Student: What surface does this nanobody cover on its target, a DUF952 domain-containing protein from Hyphomicrobiales?

The target sequence: MNATIYKIVPALLWQEARRTGAFAGAPVDLADGFIHFSTGDQVVETAARHFEGQDDLLLVAVDATALGDKLVYEPSRGGALFPHLYAPLPLEAVLWEKPLPLRPDGQHSFPELAP

The starting nanobody: QVQLVESGGGLVQAGGSLRLSCAASGNTYNIYRMGWYRQTPGSQRELVATIYASSFGSAGNTNYVDSVKGRFTISGDNAKNTVYLQMSSLKPEDTAVYYCNLLRRVGAGLNFDMYWGQGTQVTVSS

Co-folded model of the target and the binder:
Amino acid sequence: MNATIYKIVPALLWQEARRTGAFAGAPVDLADGFIHFSTGDQVVETAARHFEGQDDLLLVAVDATALGDKLVYEPSRGGALFPHLYAPLPLEAVLWEKPLPLRPDGQHSFPELAP
Amino acid sequence: QVQLVESGGGLVQAGGSLRLSCAASGNTYNIYRMGWYRQTPGSQRELVATIYASSFGSAGNTNYVDSVKGRFTISGDNAKNTVYLQMSSLKPEDTAVYYCNLLRRVGAGLNFDMYWGQGTQVTVSS
Repeated sequence: MNATIYKIVPALLWQEARRTGAFAGAPVDLADGFIHFSTGDQVVETAARHFEGQDDLLLVAVDATALGDKLVYEPSRGGALFPHLYAPLPLEAVLWEKPLPLRPDGQHSFPELAP
Repeated sequence: QVQLVESGGGLVQAGGSLRLSCAASGNTYNIYRMGWYRQTPGSQRELVATIYASSFGSAGNTNYVDSVKGRFTISGDNAKNTVYLQMSSLKPEDTAVYYCNLLRRVGAGLNFDMYWGQGTQVTVSS
């Protein structure tokens, strides 16, 4: 069971969550009807597949145990189970936010991740 | 506000079949999606199958976890606000508590009410 889950988000988009106390979802989350997260084992691939070459990103670590029963694991790309939240993310559940720097090769430099 | 009543669980030998039912009652306006999730001790609750309310009574927008594709079928009865999970070719790995789930849209954005049944045990013996 994964106690920590991760969201990659543009820093500018995250500023609204800081003002309001809740992250309402990125455009893809709103289109799909839930907030997409990755586990520690998934998030490096998430960055490579969906955020390659993008700068000004944050990595947001979230306490999955604080999210209750609206957090469920469901198939997503490739058939693997990913954490999906059927609610806005309350910032009280955020453990930390860190820059996710872009390297010259187009990949991102990750801090230490929990499993 | 919404009550979900599951039925149809039980003990079955590997290779057998079961049909789960989940009836929704109460304030059932604006149902967006219903589905089945399952859980074993020590794990998170994981999707088995979902069906969008627009697809009740027809072949429609459904989703399945890969491990059950070809063996399980979700369907809905719009007149009864009921979904079914037909489970065939059951394996010991399918042993779990199966929970009915209902999402009801209550506003713009990610504003859903989510409801869970109490769960029904499915046990598949080898």

Tutor: It covers a stretch of strand, the neighboring loops and part of a helix. The binder's framework lies along target Val72 to Pro75, its CDR1 reaches Glu74 and Tyr86, and its CDR3 extends from Lys70 across Tyr86 to the patch around Leu30 and Phe34. Numbering is sequential along each chain, with no antibody scheme. Every structure and outcome here is computed, and none is measured.

Student: The first candidate is R33S. Binder Arg33, in CDR1, forms a salt bridge with target Glu74 and a hydrogen bond with Tyr86. What happens?

Tutor: Computed binding goes down sharply, and the binder has no reliable placement. Serine is short and uncharged, so it probably cannot replace arginine's reach or its pairing with the acid.

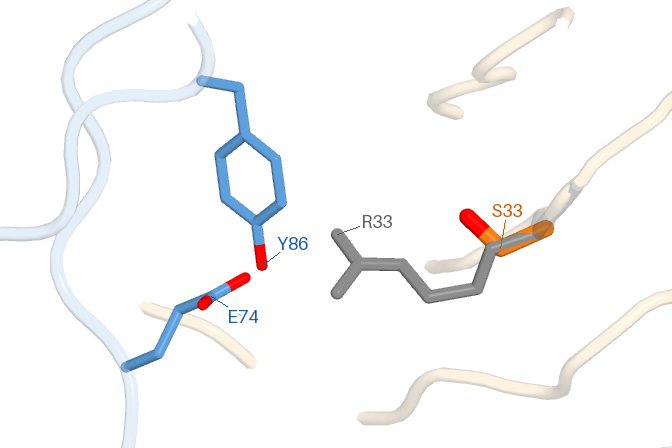
R33S overlaid on the baseline pose near Glu74 and Tyr86, with the old side chain gray, the new one orange and target residues blue. In every panel, a dashed line is a polar contact in that particular model; the text follows the consensus of the predictions, so the two can differ.

Student: What about L103N/G109R/L110I, all in CDR3? Leu103 rests against target Tyr86, Gly109 grazes Leu30, and Leu110 nestles among Leu30, Gly33, Phe34, Ile35 and Ala87.

Tutor: This candidate is predicted to bind more weakly. Arg109 now leans on Leu30 and Ile110 adds Asp29, but Asn103 hardly reaches Tyr86. Losing nonpolar contact with that ring may be the cost, though the swaps are not separated here.

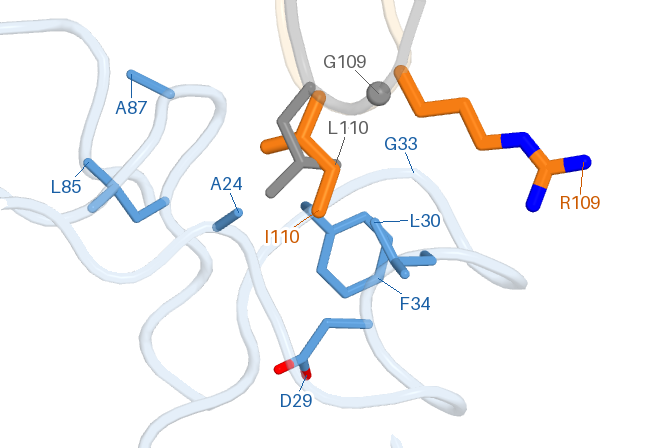
L110I and G109R beside target Asp29, Leu30, Gly33 and Phe34.

Student: And F56L/L110I? Phe56, in CDR2, has no lasting target contact, and Leu110 sits in the patch just described.

Tutor: Computed binding goes up, making this the baseline. Leu56 stays clear of the target. Ile110 keeps leucine's partners and adds Asp29 and Tyr86, while binder Phe112 also settles against Tyr86. Isoleucine branches nearer the backbone and may fit the patch better, but F56L could contribute too.

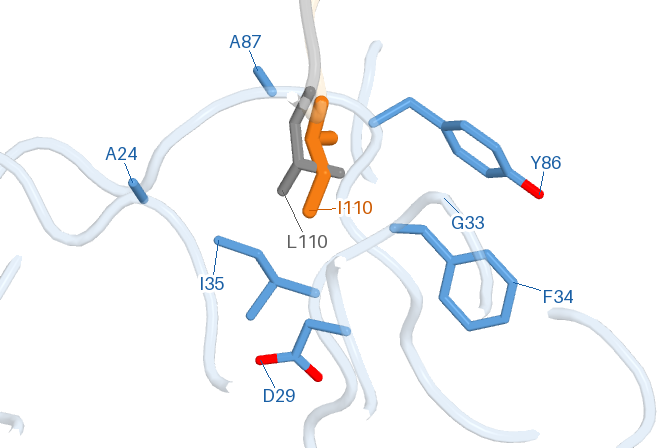
L110I among target Asp29, Gly33, Phe34, Ile35, Tyr86 and Ala87.

Student: Next is Y32E. Binder Tyr32, in CDR1, makes no consistent contact with the target.

Tutor: The swap is expected to help, and it joins the baseline. Glu32 makes no consistent contact either, so the contacts do not explain the gain.

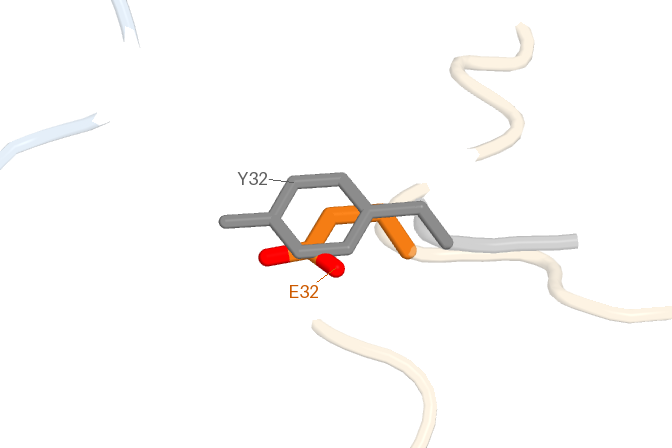
Y32E, with no target residue close enough to be drawn.

Student: How does F112L fare? Phe112, in CDR3, lies against target Tyr86 and hydrogen-bonds to Lys70 through its backbone.

Tutor: It is expected to hurt. Leu112 only brushes Gly33, Lys70 and Tyr86, and the backbone bond is gone. Leucine seems to give up the ring's broad contact without offering a polar interaction in exchange.

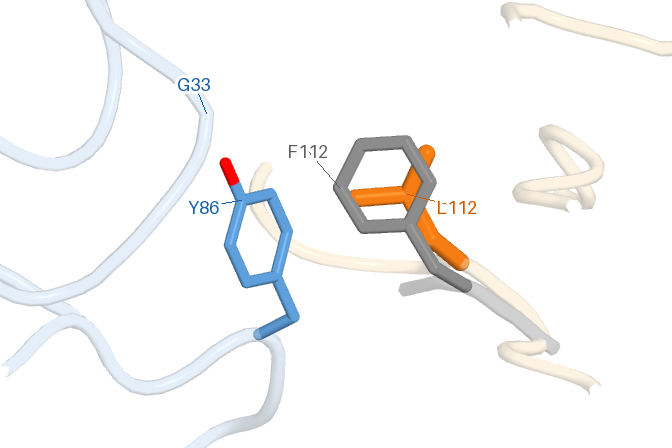
F112L next to target Gly33 and Tyr86.

Student: Consider L56F/R105K/F112Y. Neither Leu56 nor CDR3's Arg105 holds a target contact, while Phe112 meets Lys70 and Tyr86.

Tutor: The candidate is predicted to bind more tightly, and all three swaps enter the baseline, returning position 56 to phenylalanine. Phe56 and Lys105 remain off the interface. Tyr112 keeps the earlier contacts and adds a hydrogen bond to the backbone of target Gly33. Its hydroxyl is a plausible source of the gain, although it is not isolated.

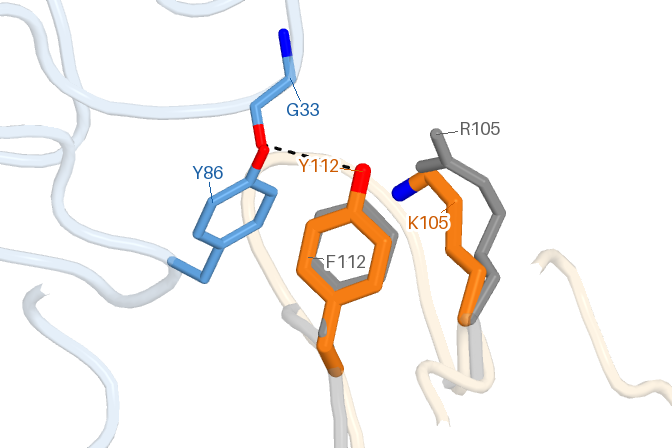
F112Y and R105K, shown with target Gly33 and Tyr86.

Student: What does G109M/Y112R do? Gly109 skims target Leu30, and Tyr112 links Gly33, Lys70 and Tyr86.

Tutor: Computed binding goes down steeply, with no trustworthy arrangement of the complex. A long, positive arginine may sit poorly near Lys70, or methionine may restrict a loop that glycine leaves flexible. Either swap could be responsible.

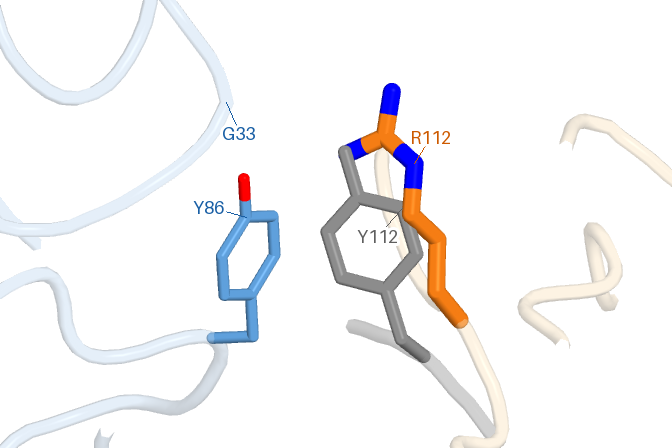
Y112R overlaid on the baseline pose, with target Gly33 and Tyr86.

Student: Then R33T/Y112E. Arg33 pairs with target Glu74 and both bonds to and lies against Tyr86, while Tyr112 touches Gly33, Lys70 and Tyr86.

Tutor: This one is predicted to bind far more weakly, and in a different pose. Thr33 meets target Gly78 and Glu112 hydrogen-bonds to Ser76. Removing both sets of original contacts probably leaves too little to hold the former orientation.

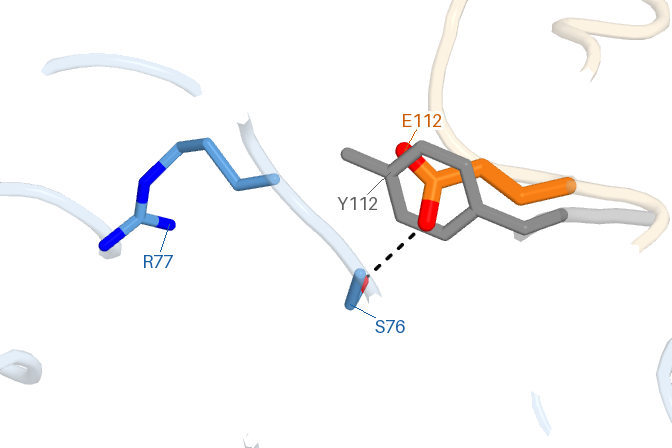
Y112E near target Ser76 and Arg77, with the earlier binder overlaid on the candidate's pose.

Student: What about L103G alone? Leu103 sits against target Tyr86.

Tutor: Computed binding goes down. Gly103 has no lasting target contact, and binder Tyr112 loses its bond to Gly33. That suggests leucine both covers the target's ring and helps position the rest of CDR3.

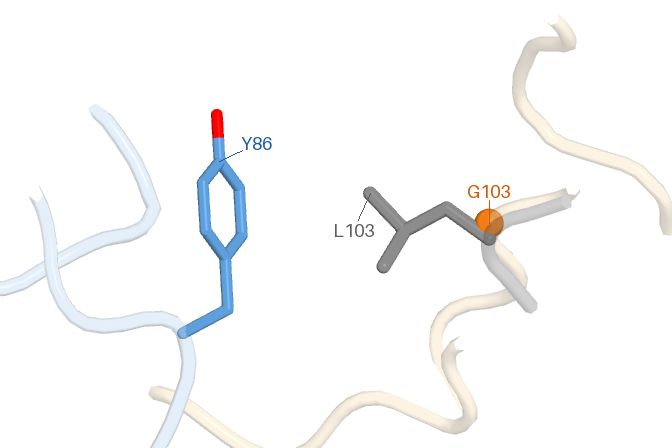
L103G beside target Tyr86.

Student: And Y29R/R104L/Y112F? Tyr29 in CDR1 and Arg104 in CDR3 have no regular target partners, and Tyr112 touches Gly33, Lys70 and Tyr86.

Tutor: Together they are expected to hurt. Arg29 and Leu104 find no partners either. Phe112 retains Lys70 and Tyr86 but lacks the bond to Gly33, and binder Glu46 loses contact with target Tyr73. This fits a useful hydroxyl at 112, though the other swaps may matter.

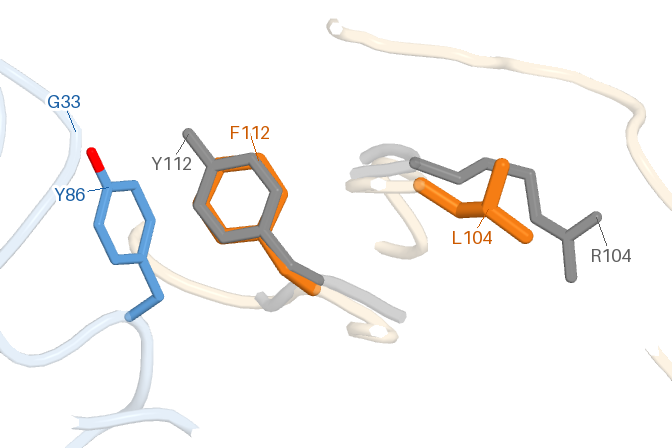
Y112F and R104L, shown with target Gly33 and Tyr86.

Student: How about L103I/A108G/Y112F? Leu103 contacts target Tyr86, Ala108 in CDR3 has no stable contact, and Tyr112 has the same partners as before.

Tutor: Weaker binding is predicted. Ile103 still meets Tyr86, and Gly108 stays off the target. Phe112 keeps Lys70 and Tyr86 and rests against Gly33 without bonding to it. The missing hydroxyl is again a suspect, but so are the altered shape at 103 and the added flexibility at 108.

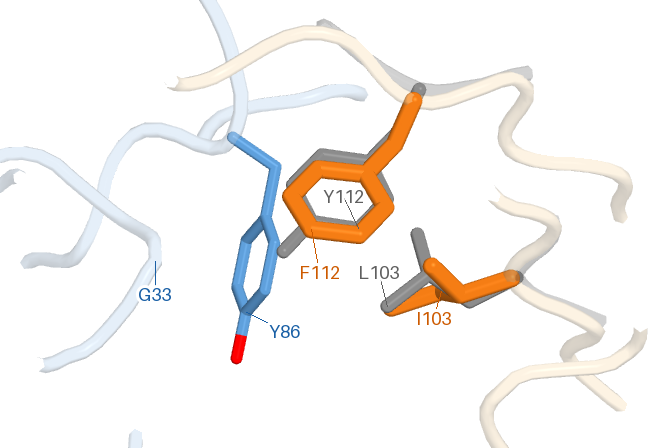
Y112F and L103I near target Gly33 and Tyr86.

Student: Take L103V/Y112P/M114W. All three CDR3 residues touch target Tyr86, Tyr112 and Met114 also meet Lys70, and Tyr112 bonds to Gly33.

Tutor: Computed binding goes down a long way, and the binder's placement becomes uncertain. Valine shortens one side chain, proline removes a backbone hydrogen-bond donor, and tryptophan adds bulk. Any of these could disrupt the fit around Tyr86.

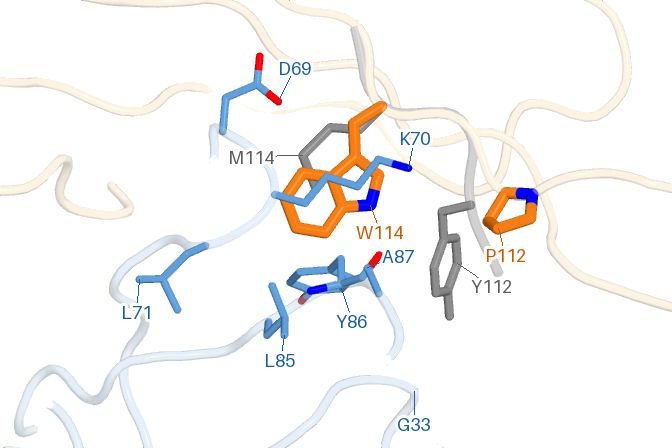
M114W and Y112P overlaid on the baseline pose, with target Gly33, Asp69, Lys70 and Tyr86.

Student: What does Y112N do by itself? Tyr112 bonds to target Gly33 and Lys70 and lies against Tyr86.

Tutor: Computed binding is about unchanged, and the baseline keeps tyrosine. Asn112 preserves the backbone bond to Lys70 and hydrogen-bonds to the backbone of Tyr86 instead of Gly33. So a ring is not essential here, apparently because a small amide can compensate with a different bond.

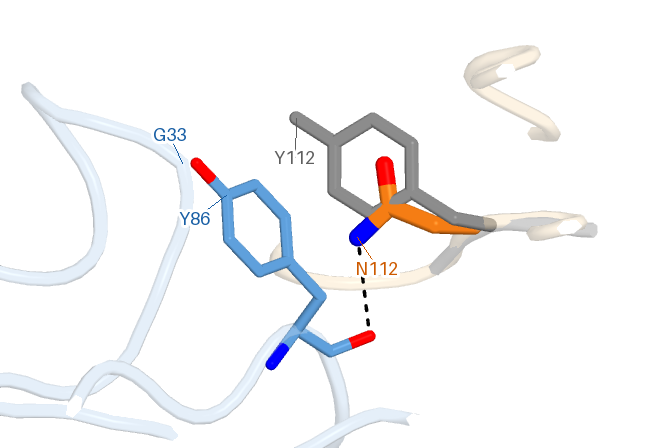
Y112N between target Gly33 and Tyr86.

Student: And L103Y, replacing the leucine that rests against target Tyr86?

Tutor: It is expected to hurt badly. Tyr103 still touches Tyr86, but binder Arg33 loses its salt bridge with Glu74, and Tyr112 loses its bond to Gly33. The larger ring probably crowds its neighbors, preserving its own contact at their expense.

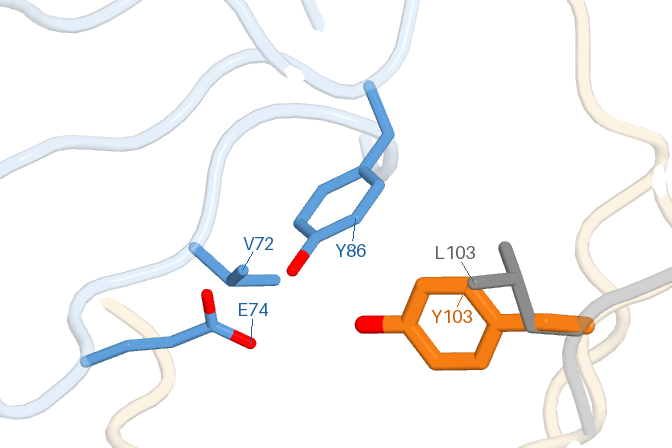
L103Y near target Val72, Glu74 and Tyr86.

Student: What about R33F? Arg33 has its salt bridge with target Glu74, plus a hydrogen bond and close contact with Tyr86.

Tutor: The candidate is predicted to bind much more weakly, and no dependable pose emerges. Phenylalanine offers bulk but neither charge nor a side-chain hydrogen bond. Taken with serine, it suggests that arginine's polar interactions are what this site needs.

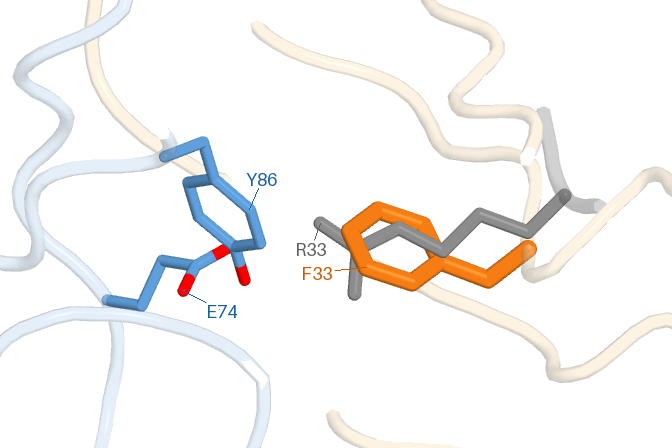
R33F overlaid on the baseline pose, with target Glu74 and Tyr86.

Student: Next is L103V/I110T. Leu103 touches target Tyr86, and Ile110 fills the patch from Asp29 and Leu30 through Phe34 to Ala87.

Tutor: Computed binding goes down greatly, leaving the complex unresolved. Both side chains shrink, and threonine brings a hydroxyl into a largely nonpolar site. Poorer hydrophobic contact is a likely cause, but the blame cannot be divided.

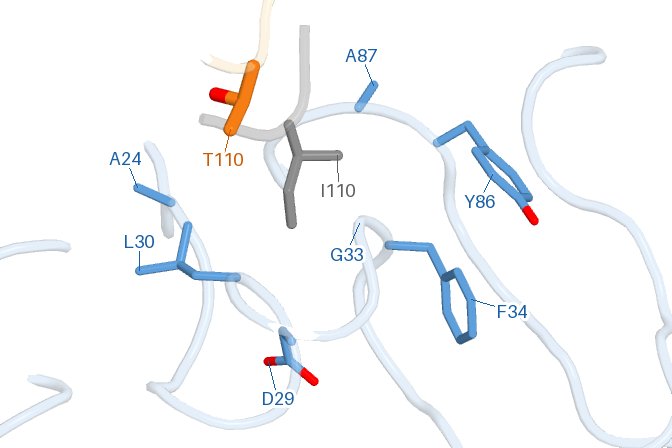
I110T overlaid on the baseline pose, with target Leu30, Phe34, Tyr86 and Ala87.

Student: How does R33D/G109T/I110H fare? Arg33 holds target Glu74 and Tyr86, Gly109 grazes Leu30, and Ile110 occupies the patch by Phe34.

Tutor: The combination is expected to hurt severely, and it yields no credible placement. Aspartate would face Glu74 with a like charge, histidine puts a polar ring in the patch, and threonine may stiffen the loop. Their separate effects are unknown.

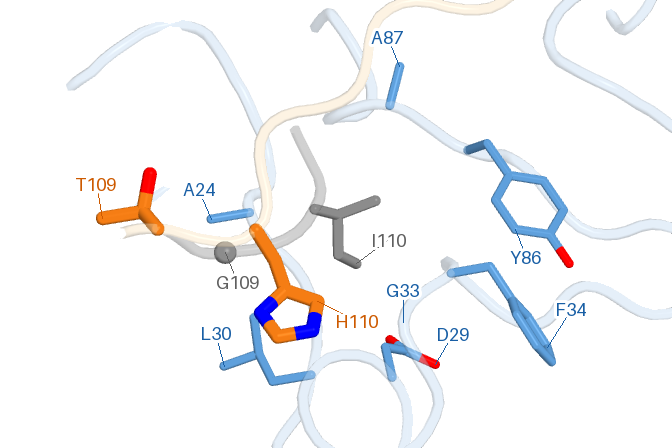
I110H and G109T overlaid on the baseline pose, with target Asp29, Leu30, Gly33 and Phe34.

Student: And I110R alone? Ile110 contacts target Asp29, Leu30, Gly33, Phe34, Ile35, Tyr86 and Ala87.

Tutor: It is predicted to bind more weakly. Arg110 leaves those partners to lie against Ala31 and Asp32, hydrogen-bonding to Ala31's backbone. Binder Tyr112 loses its bonds to Gly33 and Lys70, and Arg33 no longer lies against Tyr86. The charged side chain seems to avoid the nonpolar patch and unsettle the loop.

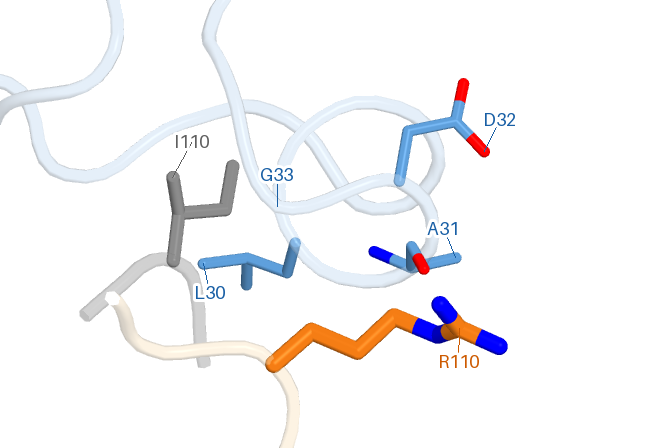
I110R near target Leu30, Ala31, Asp32 and Gly33, with the earlier binder overlaid on the candidate's pose.

Student: Which design comes out best overall?

Tutor: The baseline carrying Y32E/R105K/L110I/F112Y. It is predicted to bind far more tightly than the start, and its modelled interface is confident.

Its sequence: QVQLVESGGGLVQAGGSLRLSCAASGNTYNIERMGWYRQTPGSQRELVATIYASSFGSAGNTNYVDSVKGRFTISGDNAKNTVYLQMSSLKPEDTAVYYCNLLRKVGAGINYDMYWGQGTQVTVSS

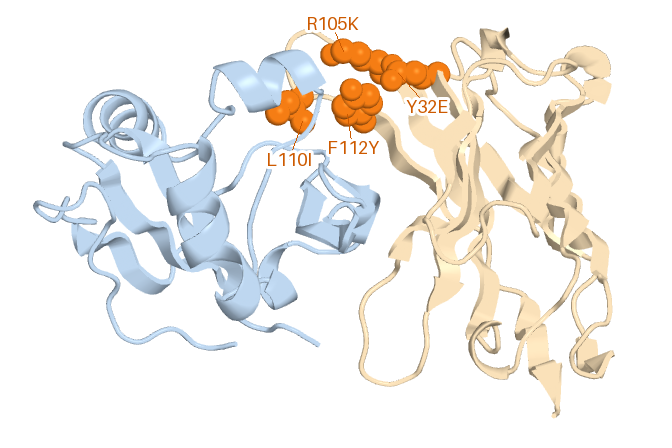
The whole final complex, with the target pale blue, the binder pale orange and side chains that differ from the start as orange spheres.

Student: So what does this target want from a binder?

Tutor: The predictions favor arginine at binder position 33 to engage target Glu74 and Tyr86, a medium-sized nonpolar leucine at 103 against Tyr86, and isoleucine at 110 in the patch around Leu30 and Phe34. At 112 they favor a side chain that can hydrogen-bond to the target's backbone, with tyrosine and asparagine about equal. Glutamate at 32 helps computed binding for no evident reason.

Binder Tyr37, Arg45, Leu47, Val65 and Trp116 line the target from Asp69 to Pro75, but no candidate varies them, and Met114 changes only alongside other swaps. The predictions argue against removing Arg33's charge, replacing Leu103 with glycine or a bulky ring, using leucine at 112, and putting a charged or probably any polar side chain at 110.